# Tuning a minibinder against a flagellar protein

Our target was the flagellar hook-associated protein 2 C-terminal domain-containing protein from Lachnospiraceae.

The target sequence: MRSRINSIITQNRLISRAKSRARTQSTNIGKVLNNSSNNGNNTSKAIKNQATQNNKELSKADMQAKTNFTNIRDAAEDLKGHTKKLLLMPGKDWDELTEDEISGFKEKAVSEVASMIEDYNKMIKSMTKEGGRVNELYLDQVKNYFKSSKADLEEMGITQSKDGTLEVNYETLKTADAKKLRDVFCTAGGFSDRVSKKAEDIISNAETNLVVINKNQYAGNYTYNRYGSDIFDYISNGGKYNARG

The starting binder: MSVSEKREKIKEYVEENGGILDLDELFDIFSSSGPKPKSDDEMDREISIFNKTVVDVVEKLDDDDDDE

Co-folded model of the target and the binder:
Amino acid sequence: MRSRINSIITQNRLISRAKSRARTQSTNIGKVLNNSSNNGNNTSKAIKNQATQNNKELSKADMQAKTNFTNIRDAAEDLKGHTKKLLLMPGKDWDELTEDEISGFKEKAVSEVASMIEDYNKMIKSMTKEGGRVNELYLDQVKNYFKSSKADLEEMGITQSKDGTLEVNYETLKTADAKKLRDVFCTAGGFSDRVSKKAEDIISNAETNLVVINKNQYAGNYTYNRYGSDIFDYISNGGKYNARG
Amino acid sequence: MSVSEKREKIKEYVEENGGILDLDELFDIFSSSGPKPKSDDEMDREISIFNKTVVDVVEKLDDDDDDE
């Protein structure tokens, strides 16, 4: 009973702390070695094998998060590009547009809205896949932006699915009122403007996570190499000017 | 809690965890240490400050020469 409980607790602590406490994991290994002097060889191997498996799992999780935050950043950048184009349309005072110019605006705006929604959906899916506290807060805010424009968006054929992505009835969108398209997508304070500003926040957060992921991978490799005999080569090649010379 | 005190908490977290960061855990510590944001604008400002502080700490620790 005590052995089984200690094994589960020790394994969960090593997995949880391997992401967060490389120095503490080193201390725990030394402590176990000291306490097991008569059986140190077997205990030392078991601790080293578990630390190796924990480092593998951290590297895989970090690579998955790196992929997800890269996808989030790229989708949010593309989304922001489309919203910025929409916010510059039609490029003339509304009252000065001819019927032909309104028709041209509508064709351009509908095309840009379709592209915006494609990238909006990529962003939502990538954020949902990664999860995390800040992503979930931003996802809730973006869903509320749809709700604030729900009547107008649904009239134009744009509906929100349960997963937060948007569905477009393209025939309905193509026949939408041009002034409503302008007010929702091409005007400050409208849906596109709110989404564009939130995309900037989402990009900034994704970039922060990418900086940290790169730092964690470096620190995790340093801790593993310190016990695995590769420490000198890793410091010499990867330490650059941050290592003590 | 002031920005300076929040920065020190992040530095302590980094030192305690050997340089490996869990941003969800750190954000929970950061957000629980001060007044709760009452609006989306306040939440967005708090997240921005948090992210800037994390990057500053991470980049300054790379430049730091403390382990003599």

Every structure and effect I describe was predicted, and none was measured.

## D40N

When D40N was introduced into the starting binder, predicted binding declined. The binder's Asp40, in helix 3, had rested against the target's Gln141, and asparagine did the same from a shifted pose. Losing the negative charge may have mattered, but the contacts did not explain the decline.

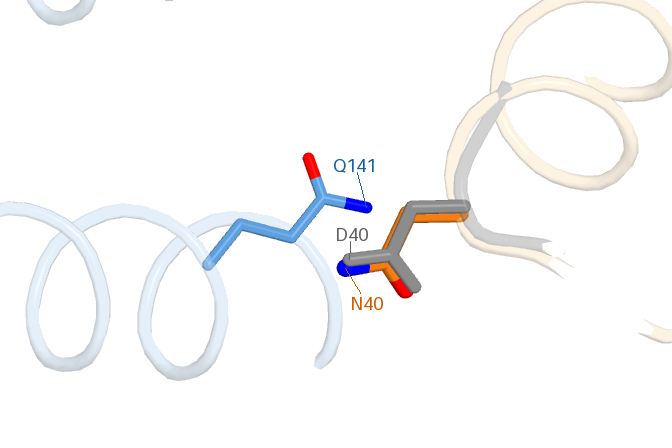
D40N beside the target's Gln141, with the old side chain gray, the new one orange and target residues blue. These views use one predicted model apiece and draw its polar contacts as dashes; a bond that most other predictions lack is treated as absent in the text.

## D24Y

I'd call D24Y a loser for predicted binding. In the binder's helix 2, Asp24 had sat against the target's Gly132 and Arg133 and hydrogen-bonded to the Arg133 backbone. Tyrosine gave all that up and, as the binder moved, met the target's Tyr227. Presumably the bulky ring could not replace a small hydrogen-bond acceptor tucked against the backbone.

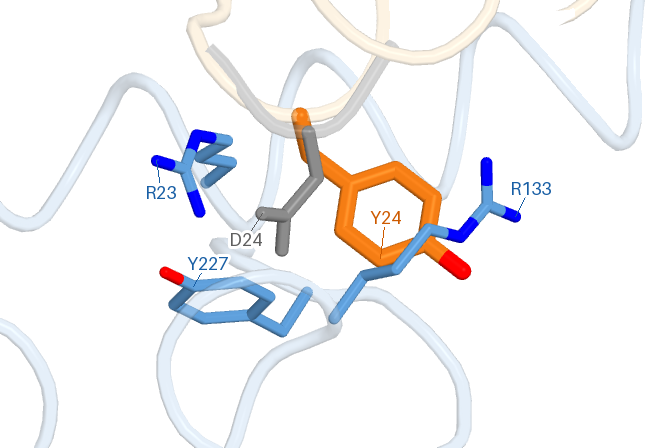
D24Y with the target's Arg23, Arg133 and Tyr227.

## D28L

With D28L present, the binder's modelled hold on the target stayed about the same. One turn further along helix 2, Asp28 had formed a salt bridge with the target's Arg133, which leucine only grazed in an altered pose. That ion pair therefore seemed dispensable, though removing it brought no advantage, and we kept the aspartate.

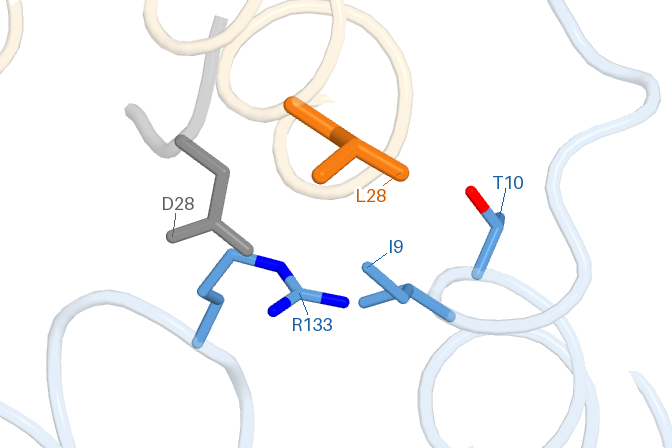
D28L with the target's Ile9, Thr10 and Arg133.

## I20F

I20F appeared inconsequential for predicted binding. Ile20, in the binder's loop before helix 2, had only brushed the target's Asn216 and Ala219. Phenylalanine, in a shifted pose, lay against the target's Leu58, Asn216 and Tyr224. So there was room for a ring, but the added packing brought no clear benefit, and the parent sequence, our best so far, stood.

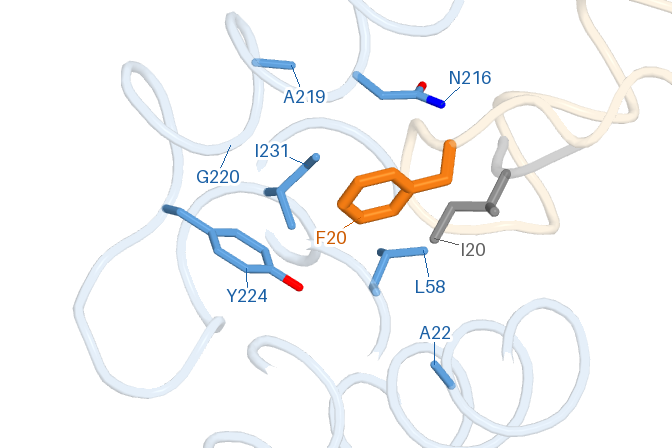
I20F among target residues including Leu58, Asn216 and Tyr224.

## D44Q

With D44Q, computed affinity decreased. Asp44, in the binder's helix 3, had made a hydrogen bond to the target's Gln141 and a salt bridge to Lys198, while sitting near the like-charged Asp201. In the new pose, glutamine hydrogen-bonded to the target's Tyr138 and packed against it and Asp201. You might expect removing a repulsion to help, but the lost partners were apparently worth more.

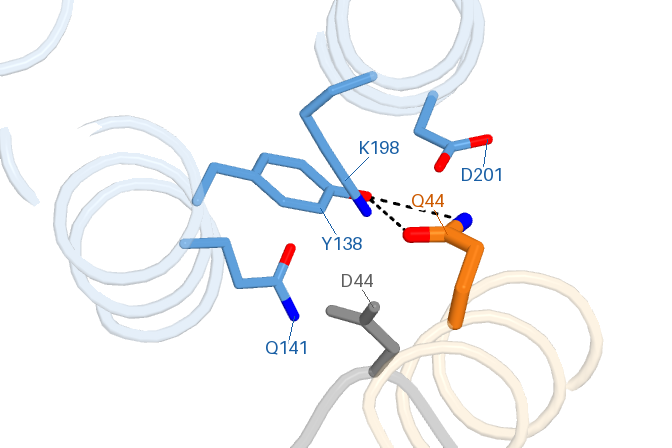
D44Q with the target's Tyr138, Gln141, Lys198 and Asp201.

## M43H

After M43H, predicted binding was reduced. Next door in helix 3, the binder's Met43 had leaned on the target's Leu137. The pose changed, and histidine made only glancing contact with the target's Leu137 and Gln141. A flexible, nonpolar chain probably suited that leucine better than a rigid, polar ring.

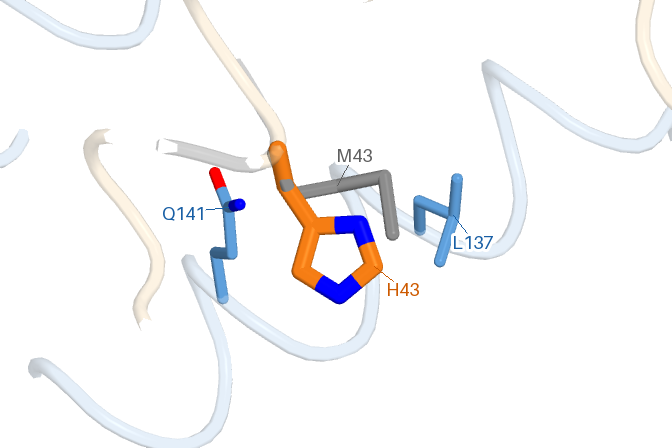
M43H with the target's Leu137 and Gln141.

## V55I

When V55I went into the parent sequence, predicted binding held steady. Val55, further down the binder's helix 3, had touched the target's Thr208. Isoleucine kept that contact and, with some movement of the binder, also reached Val211. Either branched side chain seemed adequate, and valine stayed.

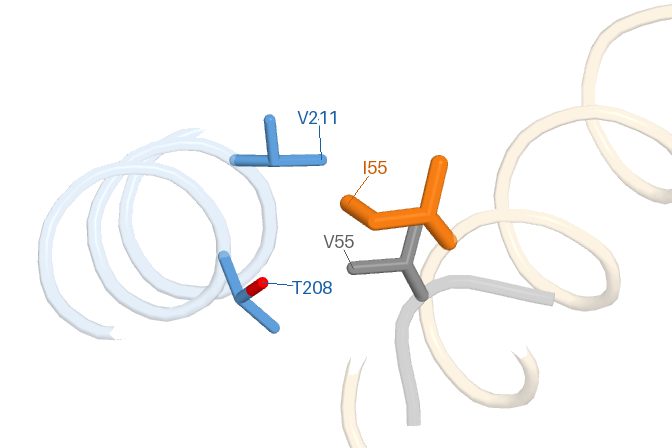
V55I with the target's Thr208 and Val211.

## D62E

I'd call D62E neutral for modelled binding. The binder's Asp62, late in helix 3, had formed a salt bridge with the target's Lys215. The longer glutamate, in a shifted pose, merely skimmed the target's Lys215 and Tyr218. As at position 28, an ion pair disappeared at little apparent cost. We did not keep the mutation.

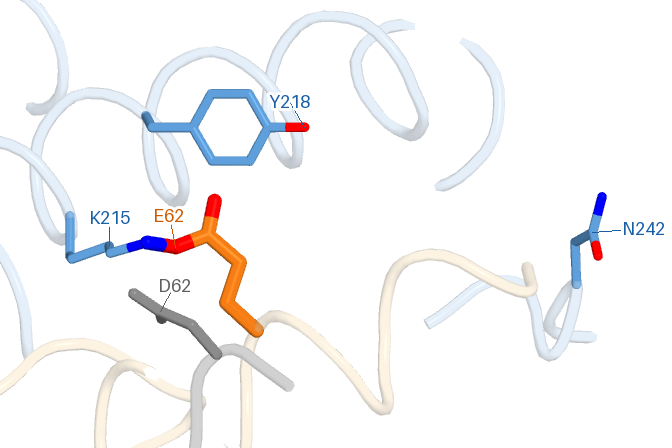
D62E with the target's Lys215, Tyr218 and Asn242.

## L23M

With L23M present, the binder's predicted hold tightened. Leu23, in the binder's helix 2, had nestled against the target's Asn209 and Val212, and methionine had the same partners in an adjusted pose. The contacts alone did not explain the gain, although a slender, unbranched chain may have fitted that surface more comfortably. This design became the parent sequence.

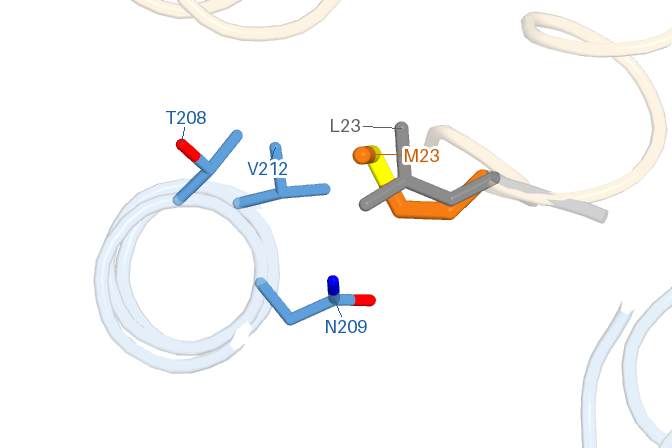
L23M with the target's Thr208, Asn209 and Val212.

## I47H

I47H, made on the new parent sequence, appeared severely detrimental to predicted binding. Ile47, in the middle of the binder's helix 3, had packed against the target's Val134 and Tyr138. With histidine, the complex could not be modelled reliably, so I have no new contacts to describe. My inference is that this hydrophobic patch accommodated a polar ring poorly.

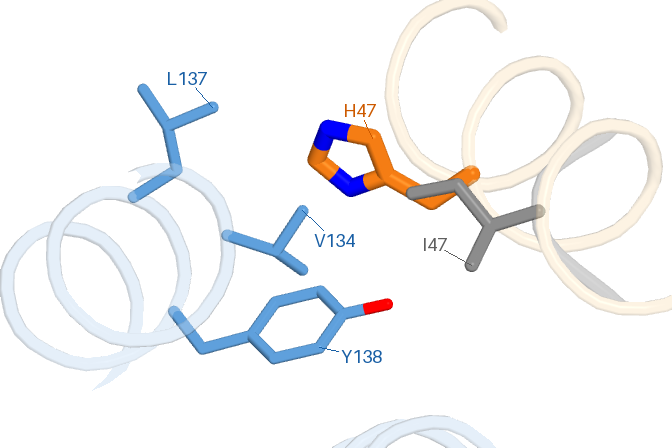
I47H with the target's Val134, Leu137 and Tyr138.

## D44I

With D44I, computed affinity decreased sharply. Isoleucine lay against the target's Tyr138 and Gln141, but could make neither the aspartate's hydrogen bond to Gln141 nor its salt bridge to Lys198. As the binder moved, its Val58 gained the target's Val211, while its Asp24 lost Arg133 and its Phe27 lost Val134.

Both replacements at position 44 had now removed the charge and fared worse. That suggested a need for the carboxylate, with polar glutamine the less damaging substitute.

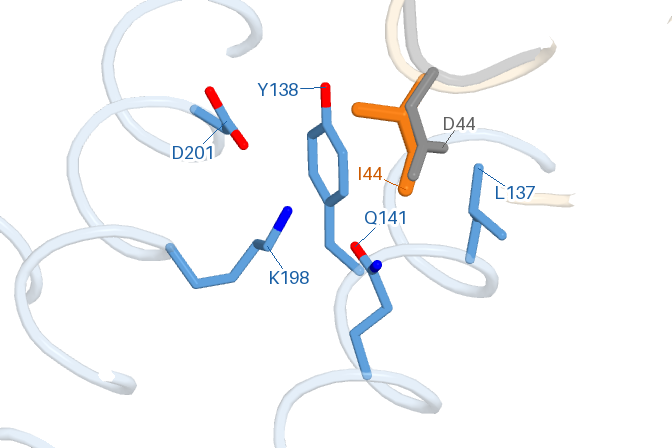
D44I with the target's Leu137, Tyr138, Gln141, Lys198 and Asp201.

## L21D

After L21D, predicted binding was essentially unchanged. The binder's loop residue Leu21 had packed against the target's Val212 and used its backbone to hydrogen-bond to Asn216. Aspartate made no lasting contact, but the pose shifted and the binder's neighbouring Ile20 took over both interactions. That handover probably cushioned the loss. The parent sequence kept its leucine.

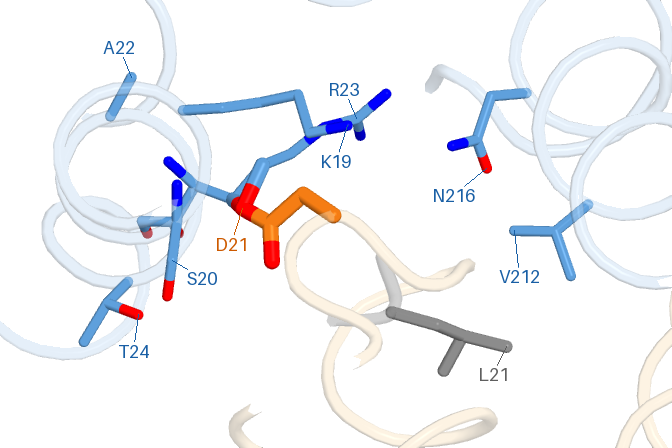
L21D among target residues including Arg23, Val212 and Asn216.

## I20Y

When I20Y was introduced, predicted binding improved. In the parent sequence, the binder's Ile20 had rested on the target's Arg23 and Ala219. Tyrosine settled against the target's Leu14, Leu58, Asp62 and Asn216, and hydrogen-bonded to that Asp62.

The pose shifted too. The binder's Asn17 gained a hydrogen bond to the target's Arg13, its Asp22 a salt bridge to Arg21, and its Glu25 a contact with Arg17, although its Leu21 left Val212. Phenylalanine had been neutral here, so the hydroxyl may have made the difference, but that earlier design also lacked L23M. We carried I20Y forward alongside L23M.

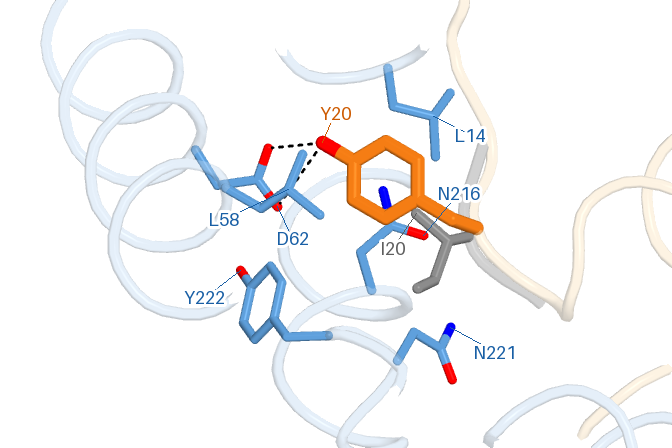
I20Y among target residues including Leu14, Leu58, Asp62 and Asn216.

## L21Q

I'd call L21Q a loser for predicted binding. In the updated parent sequence, the binder's Leu21 still made its backbone hydrogen bond to the target's Asn216. Glutamine lost it and only brushed the target's Arg23 and Val212. In the altered pose, the binder's Tyr20 lost its bond to the target's Asp62, and its Asp22 and Asp24 lost their salt bridges to Arg21.

Aspartate had been tolerated here before Tyr20 arrived, so perhaps leucine mattered mainly for holding the loop in its newer arrangement.

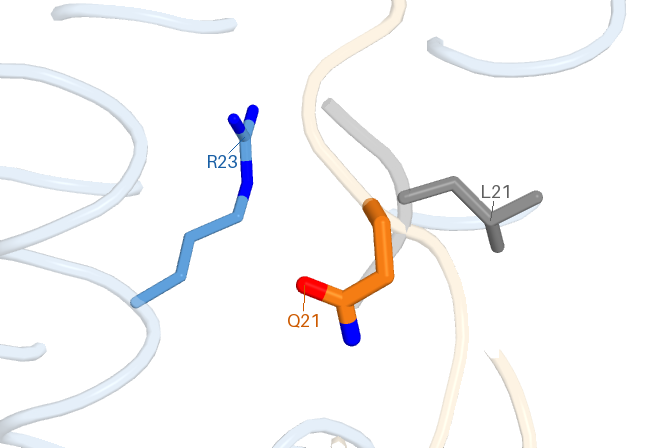
L21Q with the target's Arg23.

## I47S

With I47S present, the modelled hold loosened greatly. Serine kept the binder's contact with the target's Tyr138 but lost Val134. The binder shifted, its Asn51 packing against the target's Asn205, while its Asn17, Tyr20 and Asp22 lost interactions with Arg13, Leu14 and Arg21, respectively. A large polar residue and a small one had now both fared badly, which pointed to a need for nonpolar bulk at position 47.

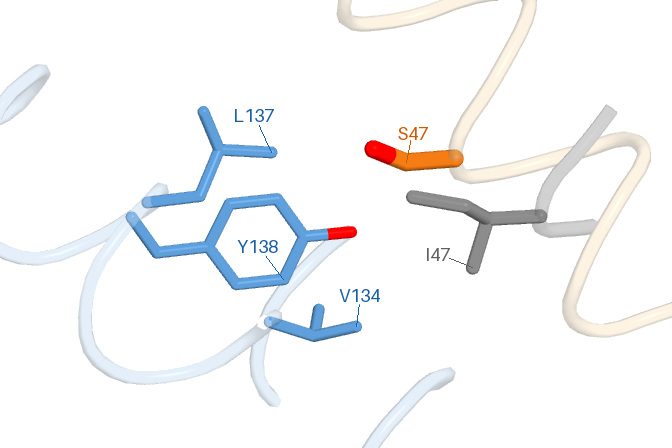
I47S with the target's Val134, Leu137 and Tyr138.

## M23W

M23W appeared detrimental to predicted binding. Like methionine, tryptophan touched the target's Asn209, but it traded Val212 for Val134. The displaced binder gained contacts, including a salt bridge from its Asp24 to the target's Arg133. However, its Tyr20 lost the target's Leu14 and the bond to Asp62, and its Asn17 lost the bond to Arg13. The ring was probably too bulky for a site that accepted leucine and preferred methionine.

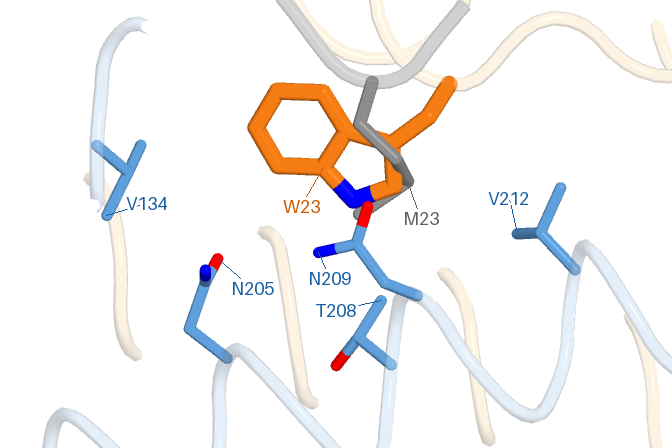
M23W with the target's Val134, Asn205, Thr208, Asn209 and Val212.

## What this target wants

The best design carried I20Y+L23M. It was predicted to bind far better than the starting binder, with a confidently modelled interface.

Its sequence: MSVSEKREKIKEYVEENGGYLDMDELFDIFSSSGPKPKSDDEMDREISIFNKTVVDVVEKLDDDDDDE

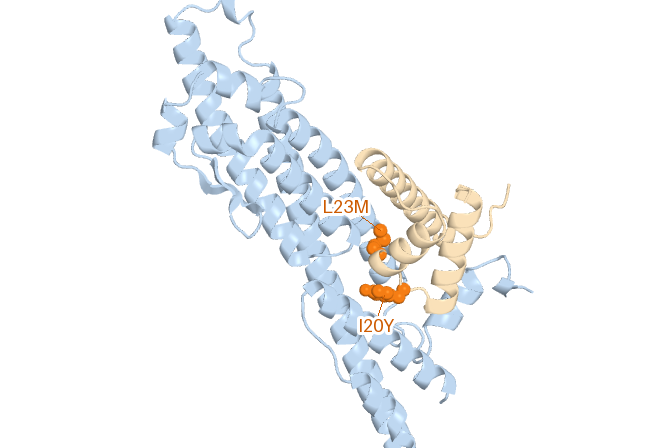
The final complex, with the target pale blue, the binder pale orange and the side chains of I20Y+L23M as orange spheres.

So what did the predictions favor? They favored nonpolar side chains over the target's Val134, Leu137 and Tyr138, above all the binder's Ile47, supported by Met43 and the unmutated Phe27. Beside that patch, they favored aspartates at binder position 44, facing the target's Gln141 and Lys198, and at position 24, against the Arg133 backbone. Aspartate also beat asparagine at position 40, for unclear reasons.

They favored slender methionine at binder position 23, against the target's Asn209 and Val212, and tyrosine at position 20, where it could pack against the target's Leu14 and Leu58 while hydrogen-bonding to its Asp62. With that tyrosine in place, leucine did better than glutamine at position 21. Binder positions 28, 55 and 62 each tolerated the one replacement tried.

The predictions argued against polar residues at binder positions 43 and 47, large rings at 23 and 24, and loss of the charge at 44.